A binder at this site faces a mixed chemical problem: on a largely helical surface, nonpolar methionine and isoleucine side chains lie among acidic and polar groups, which are costly to bury without a partner. The target is a globin-sensor domain-containing protein from Pontibacillus, possibly a single domain of it, and the binder is a nanobody. All structures and binding effects described here are computed, and none is measured.

Target sequence: MFTTMMKDETIQHVYSSFLEKYPKLLSIYDQEKLEHIRQDTLYHIEHLEAASEFRMDSIFFDYVKWTDSVLSSRGIKTELLIDCFTWIKEIMHIYKQHNKDQGYYTYLLDEGITILNSKVISEKSQ

Starting nanobody: QVQLVESGGGLVQPGRSLRLSCAASGYEYPVVRWAWYRQAPGKQRELVASINLFRGPKYADSVKGRFTISRDNGKNTVYLQMNSLKPEDTAVYYCNVFFGKYWGQGTQVTVSS

Predicted complex (target, then binder):
């Protein structure tokens, strides 16, 4: 399970990584829309935790498909969600000795990225 | 609780160097992002340099080429090597972690003839 400090640090890491990679969004998005980045990251974490707690991979994989569908309907590219999962996965490395579930979260994120990449590849071949 | 302790400030002549340190305690894993800010009297606190575990260092334009931020993860410590100091570098320097959540007490740097 993530501690409160791990959640906060993960959310801030994703947020800052997003703004560094996509600096144009600072000039386009208002503060409320930027705050949704933080809230969405929290939802990703909560679904990782639920999948671990109930030992059900499908909790996360079904969530991934659903959240990508919602974000895509709002004009948010699947590649942005892949980036978010990549940044969550990268910070999991520093929790390796401090969170017994770190390996399982990394597995779920890898498979979630695979699901999302399959969609991106399919869309480009059309 | 997380505590940050800065050290290494002082009074120096222009052109000289100082090395600031900041150690974190109460932090059970490596700090993801360290930042140094500075605040001169009557001015807003400004970012000087930051270092992210995954992205490396970034610098304010006013200090690029003169200042170097580095980190020691084993000691949970960040450093700011300040070379070629100028009077306009005079400020209280603060270290910061957790993207603005935890701050040190500050260390005074004074560059004066």
């Amino acid at each position: 399970m993530f501690t409160t400090m791990m959640k906060d640090e993960t959310i801030q890491h994703v947020y800052s990584s997003f703004l560094e990679k996509y600096p144009k969004l600072l000039s386009i998005y208002d503060q409320e829309k930027l705050e949704h980045i933080r809230q969405d990251t929290l939802y990703h974490i909560e679904h990782l935790e639920a999948a671990s707690e109930f030992r059900m991979d499908s909790i996360f994989f079904d969530y991934v498909k659903w959240t990508d569908s919602v974000l895509s309907s709002r004009g948010i590219k699947t590649e942005l969600l892949i980036d978010c999962f990549t940044w969550i996965k990268e910070i999991m490395h520093i929790y390796k000795q401090h969170n017994k579930d770190q390996g399982y979260y990394t597995y779920l994120l890898d498979e979630g990225i695979t699901i999302l990449n399959s969609k991106v590849i399919s869309e480009k071949s059309q | 609780q997380v505590q940050l302790v800065e050290s290494g400030g002082g009074l120096v002549q222009p052109g000289r160097s100082l090395r600031l340190s900041c150690a974190a305690s109460g932090y059970e894993y490596p700090v993801v992002r360290w930042a140094w800010y500075r605040q001169a009297p009557g001015k807003q606190r400004e970012l000087v340099a930051s270092i992210n575990l995954f992205r490396g260092p970034k610098y304010a334009d006013s200090v690029k080429g003169r200042f170097t931020i580095s980190r020691d993860n084993g000691k949970n410590t960040v450093y700011l090597q300040m070379n070629s100091l100028k009077p306009e570098d005079t400020a209280v320097y603060y270290c910061n972690v957790f993207f603005g959540k935890y701050w040190g007490q500050g260390t005074q740097v004074t560059v004066s003839s």

Residues are numbered sequentially along each chain, without an antibody numbering scheme. In the starting model, the nanobody's CDR1 reaches target M5, M6, E9 and the stretch from I91 to H98. CDR2 also meets I91 and I94, along with H13, S17, E20 and E90, while CDR3 lies along the target from M5 to S16. Each design is built on, and compared with, the best sequence so far, called the template. Replacements always refer to nanobody residues.

The first design makes the CDR1 replacement Y29S, where the tyrosine packs against target M5, M6, I94, Y95 and H98. Predicted affinity falls sharply. No reliable binding arrangement emerges, probably because serine is too small and polar to fill this largely hydrophobic pocket.

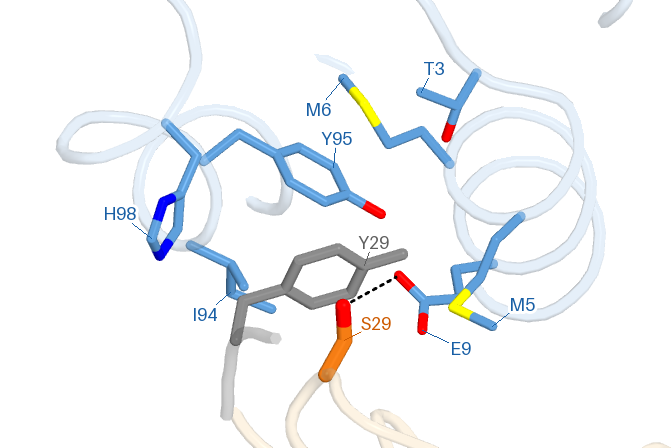
Y29S near target M5, M6, I94, Y95 and H98, with the old side chain gray, the new one orange and target residues blue. In every panel, a dashed line is a polar contact in that particular model; some don't hold up in repeat predictions, and the text doesn't count them.

V31P and W34M are introduced together in CDR1, where V31 only grazes target E9 and W34 has no consistent target contact. The modelled interaction gets stronger, and this design becomes the template. Neither position gains a contact, but binder P30 now packs against target I94, F99 against E9 and Y102 against M5. A change in loop shape is plausible, although the two effects cannot be separated.

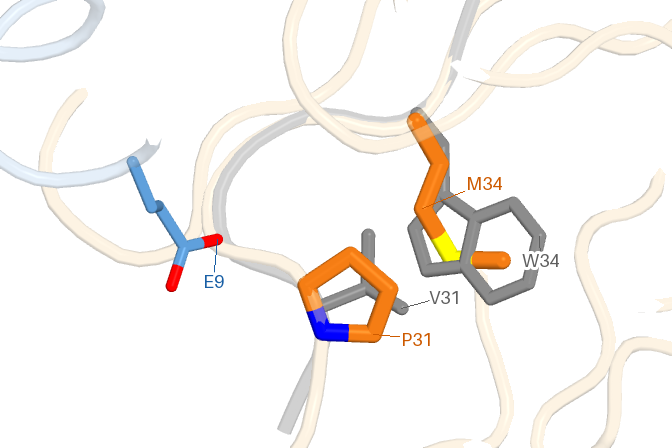
The V31P, W34M design beside target E9.

P31V restores the valine at the edge of target E9, while F99L replaces a CDR3 ring lying against E9, Q12 and H13. Predicted binding is greatly reduced, and the complex cannot be modelled reliably. Lost loop rigidity, lost packing or both could be responsible.

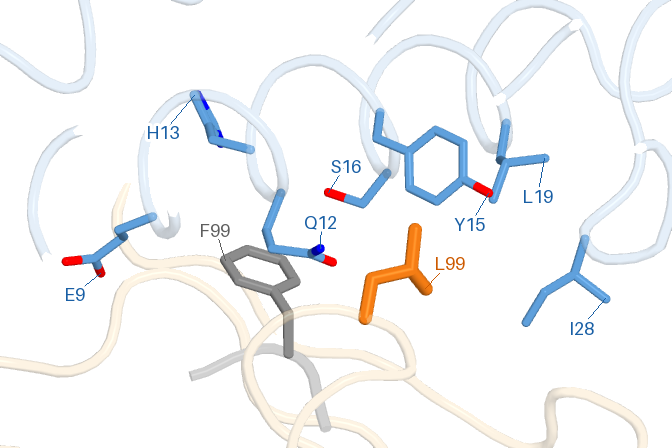
F99L with target E9, Q12, H13 and S16.

The next design pairs Y29N with R55K. In the template, Y29 occupies its pocket and hydrogen-bonds to the backbone of target M6; R55, in CDR2, hydrogen-bonds to target S17 and forms salt bridges with E20 and E90. The modelled interface deteriorates severely. With no dependable structure and both sites altered, the loss cannot be apportioned.

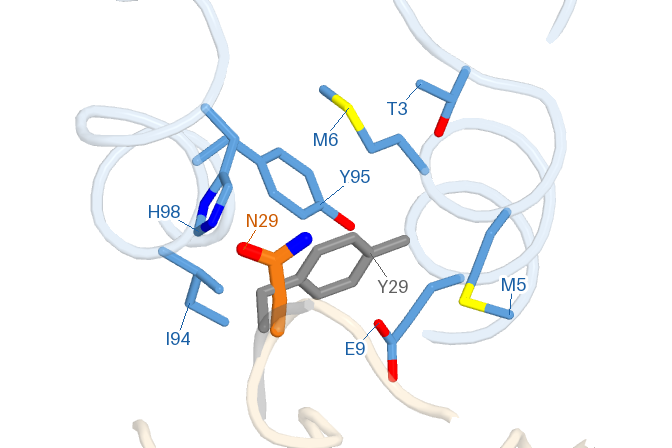
Y29N, from the design with R55K, among target M5, M6, I94 and Y95.

Y29N is then combined with R55A, removing the same pocket ring and the charge facing target E20 and E90. This pair is expected to reduce affinity greatly. The binding geometry is again uncertain; asparagine offers little nonpolar surface, and alanine cannot form salt bridges.

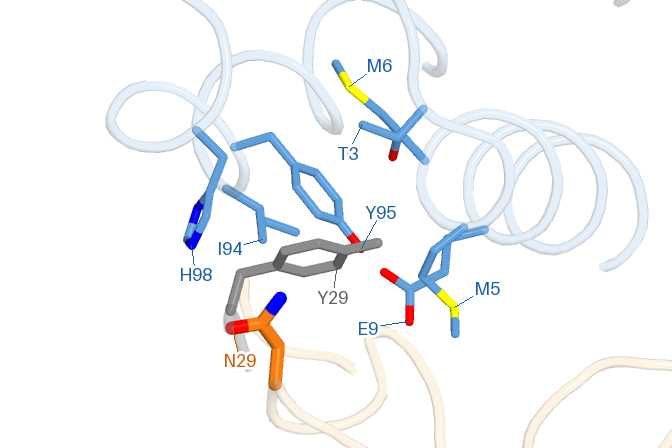
Y29N, from the design with R55A, near target M5, M6, I94 and Y95.

R55T alone replaces the arginine that links target S17, E20 and E90. Predicted affinity drops steeply, leaving no trustworthy model of the complex. Threonine is neutral and probably too short to reach these partners.

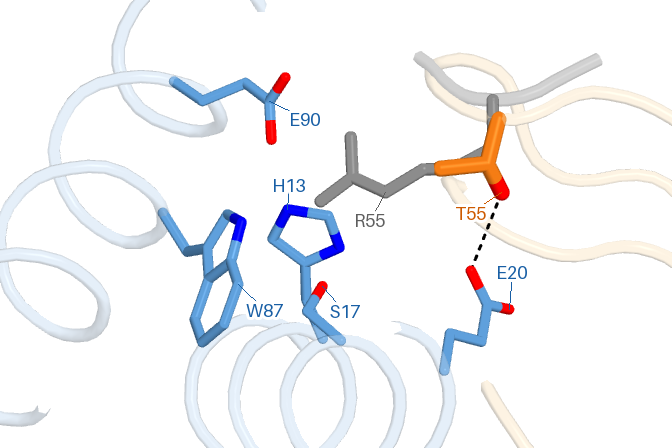
R55T facing target S17, E20 and E90.

Y29F removes only the hydroxyl from the ring that packs against target M5, M6, I94 and Y95 and hydrogen-bonds to the M6 backbone. Predicted binding is improved, and F29 joins the template. The ring keeps its packing partners and adds E9 and H98. Binder Y27 gains contacts with M5 and E9, including a hydrogen bond to E9, while P30, V32 and K58 each lose an interaction. Phenylalanine may settle better without a hydroxyl to accommodate.

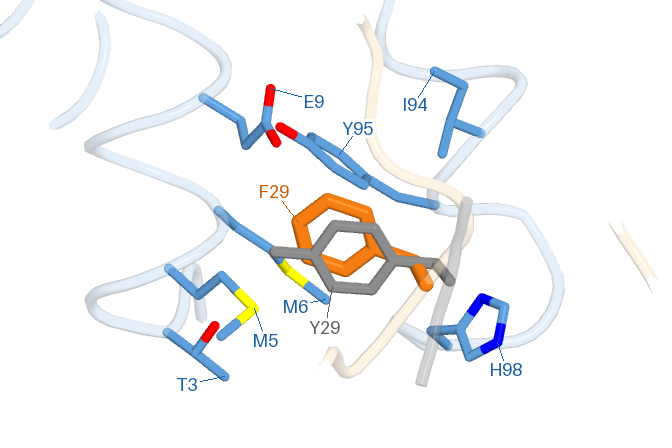
Y29F among target M5, M6, E9, I94, Y95 and H98.

R55K, now on its own, keeps a positive charge where arginine engages target S17, E20 and E90. The modelled interaction gets weaker. Lysine retains the S17 hydrogen bond and the E20 salt bridge but loses E90, suggesting that arginine's broader guanidinium group is needed to span both carboxylates.

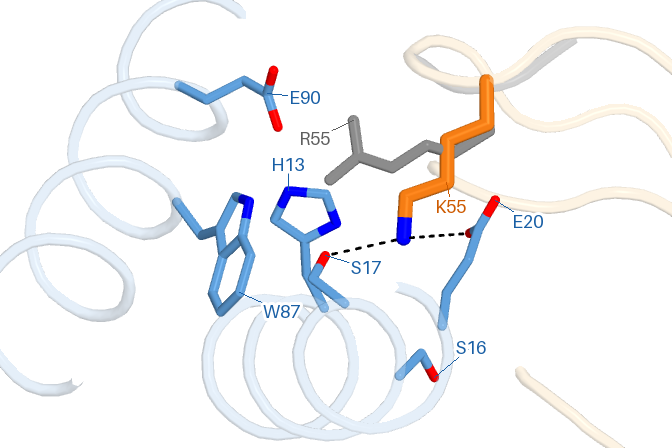
R55K with target S17, E20 and E90.

F29N puts a small amide in place of the ring that contacts both target methionines, M5 and M6, and the I94 side of the pocket. Predicted affinity falls substantially. Asparagine still touches I94, Y95 and H98 but loses M5, M6 and E9, and neighboring binder contacts rearrange. As with serine, an underfilled pocket is the likely cause.

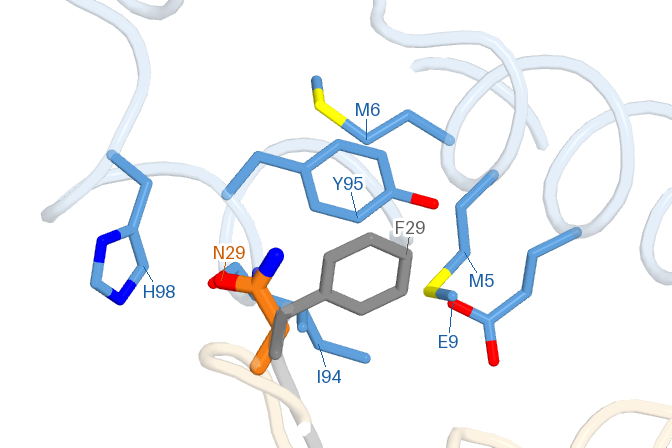
F29N between target M5, M6, I94 and Y95.

R55T is applied to the F29-containing template, again replacing the partner of target S17, E20 and E90. Predicted binding is much reduced. Here the model shows threonine merely brushing E20, with the hydrogen bond and both salt bridges gone. New packing of binder F99 against target S16 evidently does not compensate.

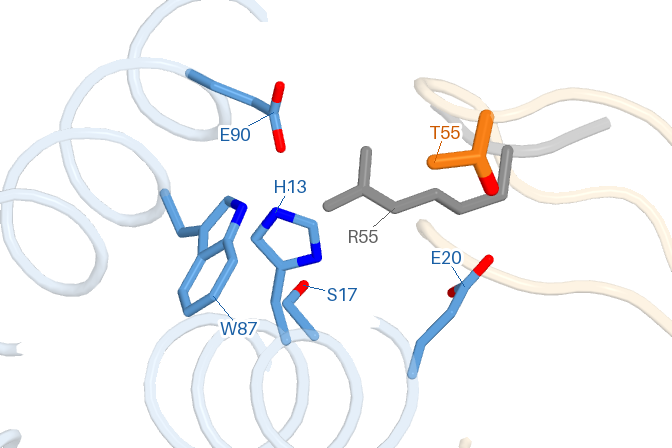
R55T near target H13, S17, E20 and E90.

L53I changes the branching of a CDR2 side chain that rests on target I94. The replacement is expected to enhance affinity and is carried into the template. Isoleucine packs against the same residue, so the contacts do not explain the gain; a subtly better fit is possible.

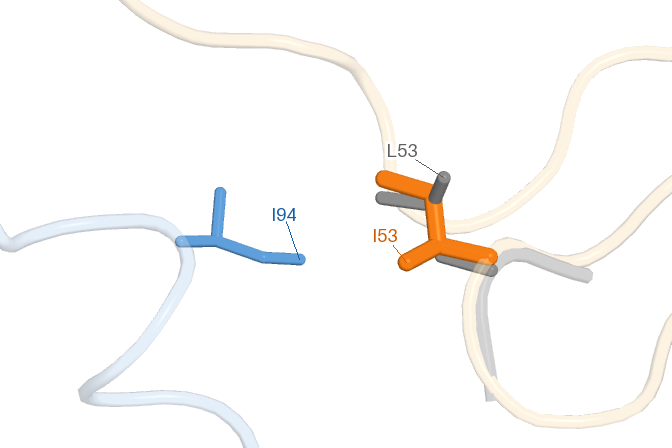
L53I against target I94.

P31Y introduces an aromatic ring where proline makes only marginal contact with target E9. The modelled interaction becomes far weaker, with no well-defined complex. Tyrosine may crowd the interface or alter the CDR1 backbone, so sparse contact need not mean free space.

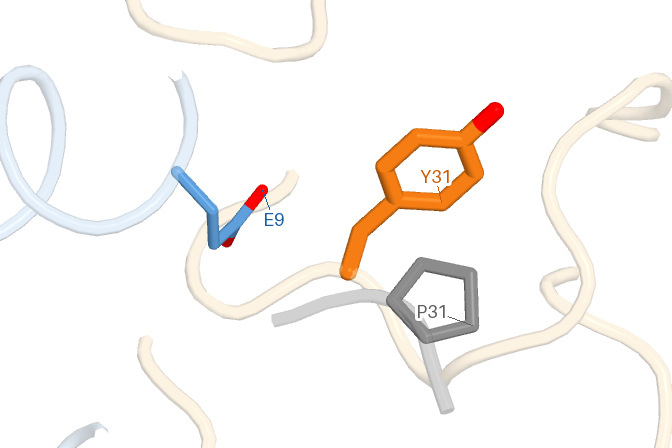
P31Y beside target E9.

V32R is paired with R55S. V32 packs against target E9 and I91 and hydrogen-bonds to E9 through its backbone, while R55 bridges E20 and E90. Predicted affinity falls heavily, and the nanobody cannot be placed with confidence. Losing R55 may suffice to explain this, leaving the effect of V32R unresolved.

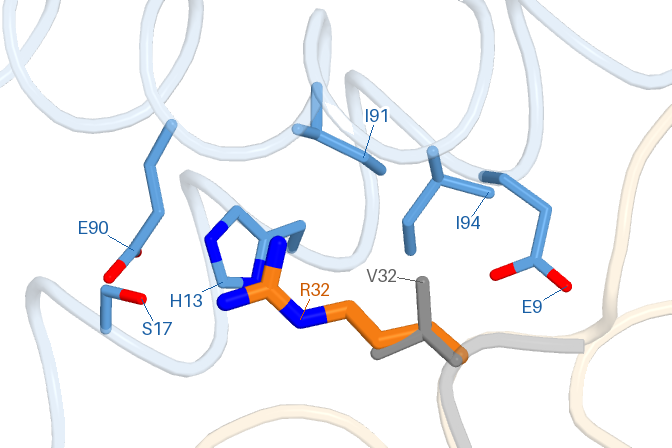
V32R, laid onto the earlier design's pose, with target E9, H13, I91 and I94.

F54W enlarges a CDR2 ring packed against target H13, E90, I91 and I94, and Y102L replaces a CDR3 residue that scarcely reaches M5. The modelled interface deteriorates markedly, and no reliable arrangement remains. The indole may be too bulky, although Y102L could contribute.

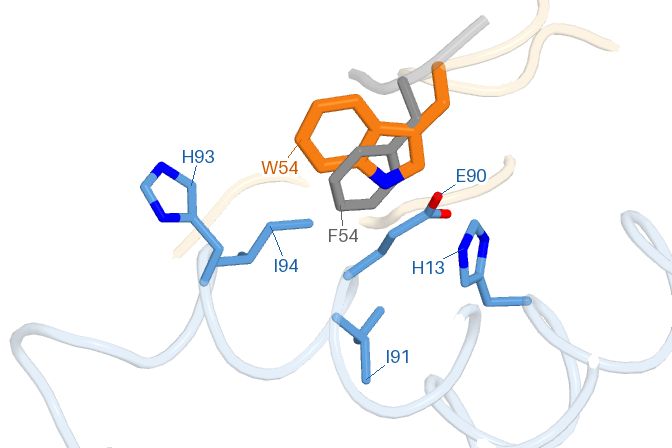
F54W among target H13, E90, I91 and I94.

P30L and F54M replace a proline lightly touching target I94 and H98 and the ring between H13 and I94. Together they are expected to reduce affinity considerably. No convincing complex results; a looser CDR1 and the loss of a flat packing surface are both plausible causes.

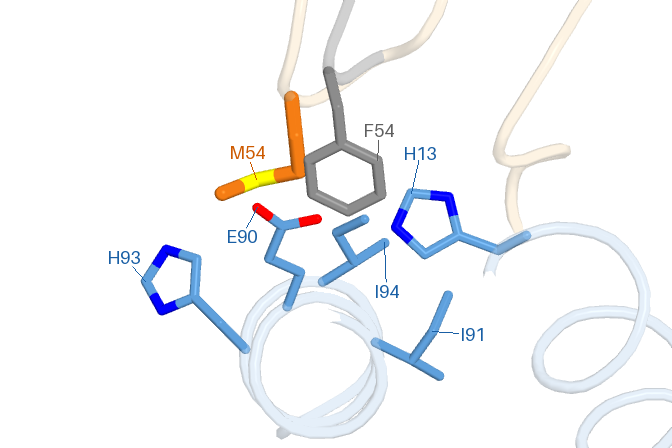
F54M with target H13, E90, I91 and I94.

F54R places a charge at the ring position bordered by target H13, E90, I91 and I94, while Y102F removes a hydroxyl near M5. Predicted binding is strongly reduced. R54 loses all of these partners and contacts H93 instead; F102 packs against M5, and binder Y27 loses E9. Arginine probably suits the isoleucine surface poorly, though its effect is not isolated.

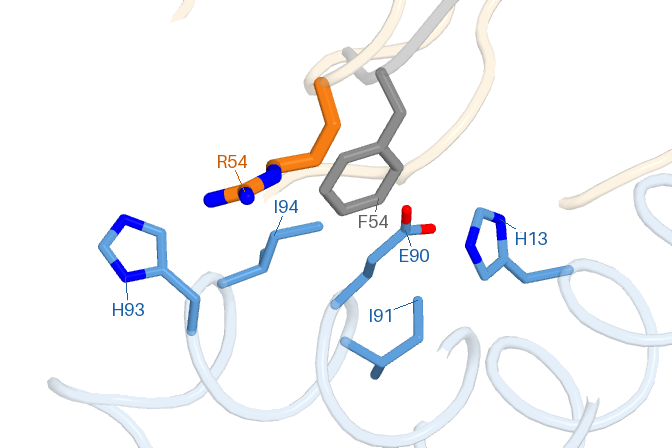
F54R near target H13, E90, I91, H93 and I94.

F29Y and M34W restore starting residues at the pocket lined by target M5, M6 and I94 and at a position without steady target contact. The modelled interaction gets much weaker. Y29 hydrogen-bonds to the M5 and M6 backbones, but both it and binder Y27 lose E9, and W34 still makes no lasting contact. This agrees with the earlier preference for F29, although M34W may share responsibility.

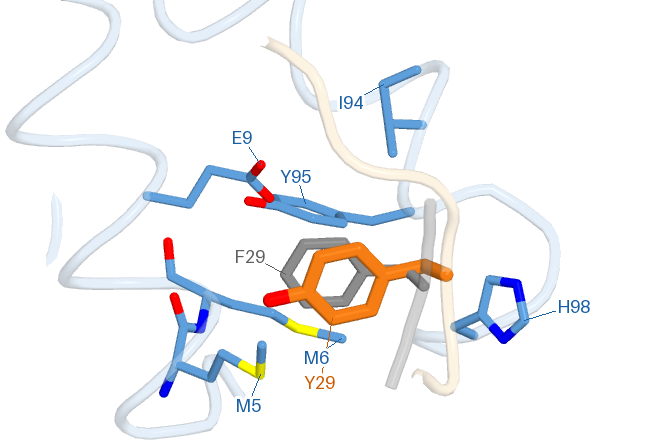
F29Y among target M5, M6, E9, I94, Y95 and H98.

G26Y and F99Q replace a CDR1 glycine at the fringe of target M5 and a ring that now packs only against Q12. Predicted binding is essentially unchanged, and the template is retained. Y26 and Q99 only skim those same residues, suggesting tolerant peripheral positions, unless opposing effects cancel.

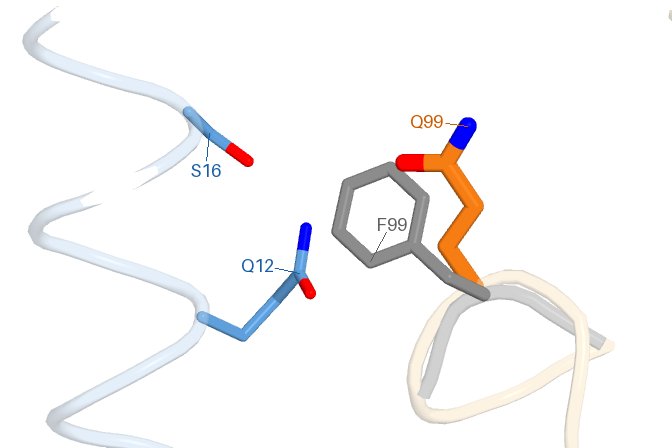
F99Q near target Q12 and S16.

The best design is therefore the L53I template, which carries Y29F, V31P, W34M and L53I. Its interface is modelled with confidence, and its predicted binding is far stronger than that of the starting nanobody.

Best nanobody: QVQLVESGGGLVQPGRSLRLSCAASGYEFPPVRMAWYRQAPGKQRELVASINIFRGPKYADSVKGRFTISRDNGKNTVYLQMNSLKPEDTAVYYCNVFFGKYWGQGTQVTVSS

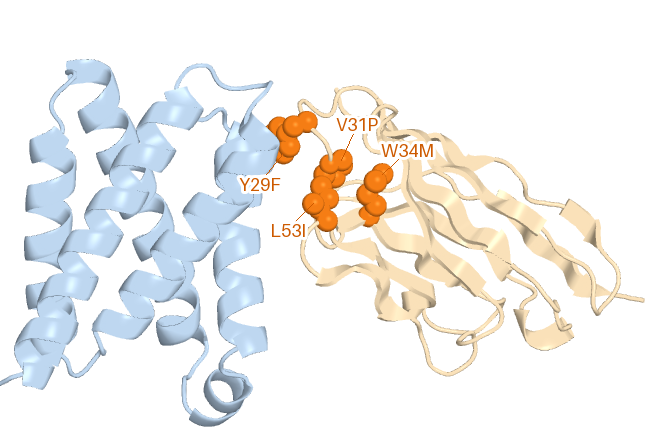
The whole final complex, with the target pale blue, the binder pale orange and side chains that differ from the start as orange spheres.

For this target, the predictions favor a nonpolar aromatic ring at binder position 29, with phenylalanine preferred to tyrosine, and arginine at 55 to engage target S17, E20 and E90 together. At target I91 and I94, they favor isoleucine at 53 and retaining F54, although every replacement of F54 came with a second change. Proline at 31 and methionine at 34 are favored as a pair. Supporting contacts come from binder Y27, V32 and F98 at target E9, E28 at T3 and H98, and K101 at D8, none of them tested alone. Positions 26 and 99 appear more permissive. The predictions argue against small polar residues at 29, lysine or short neutral residues at 55, and a bulky ring at 31.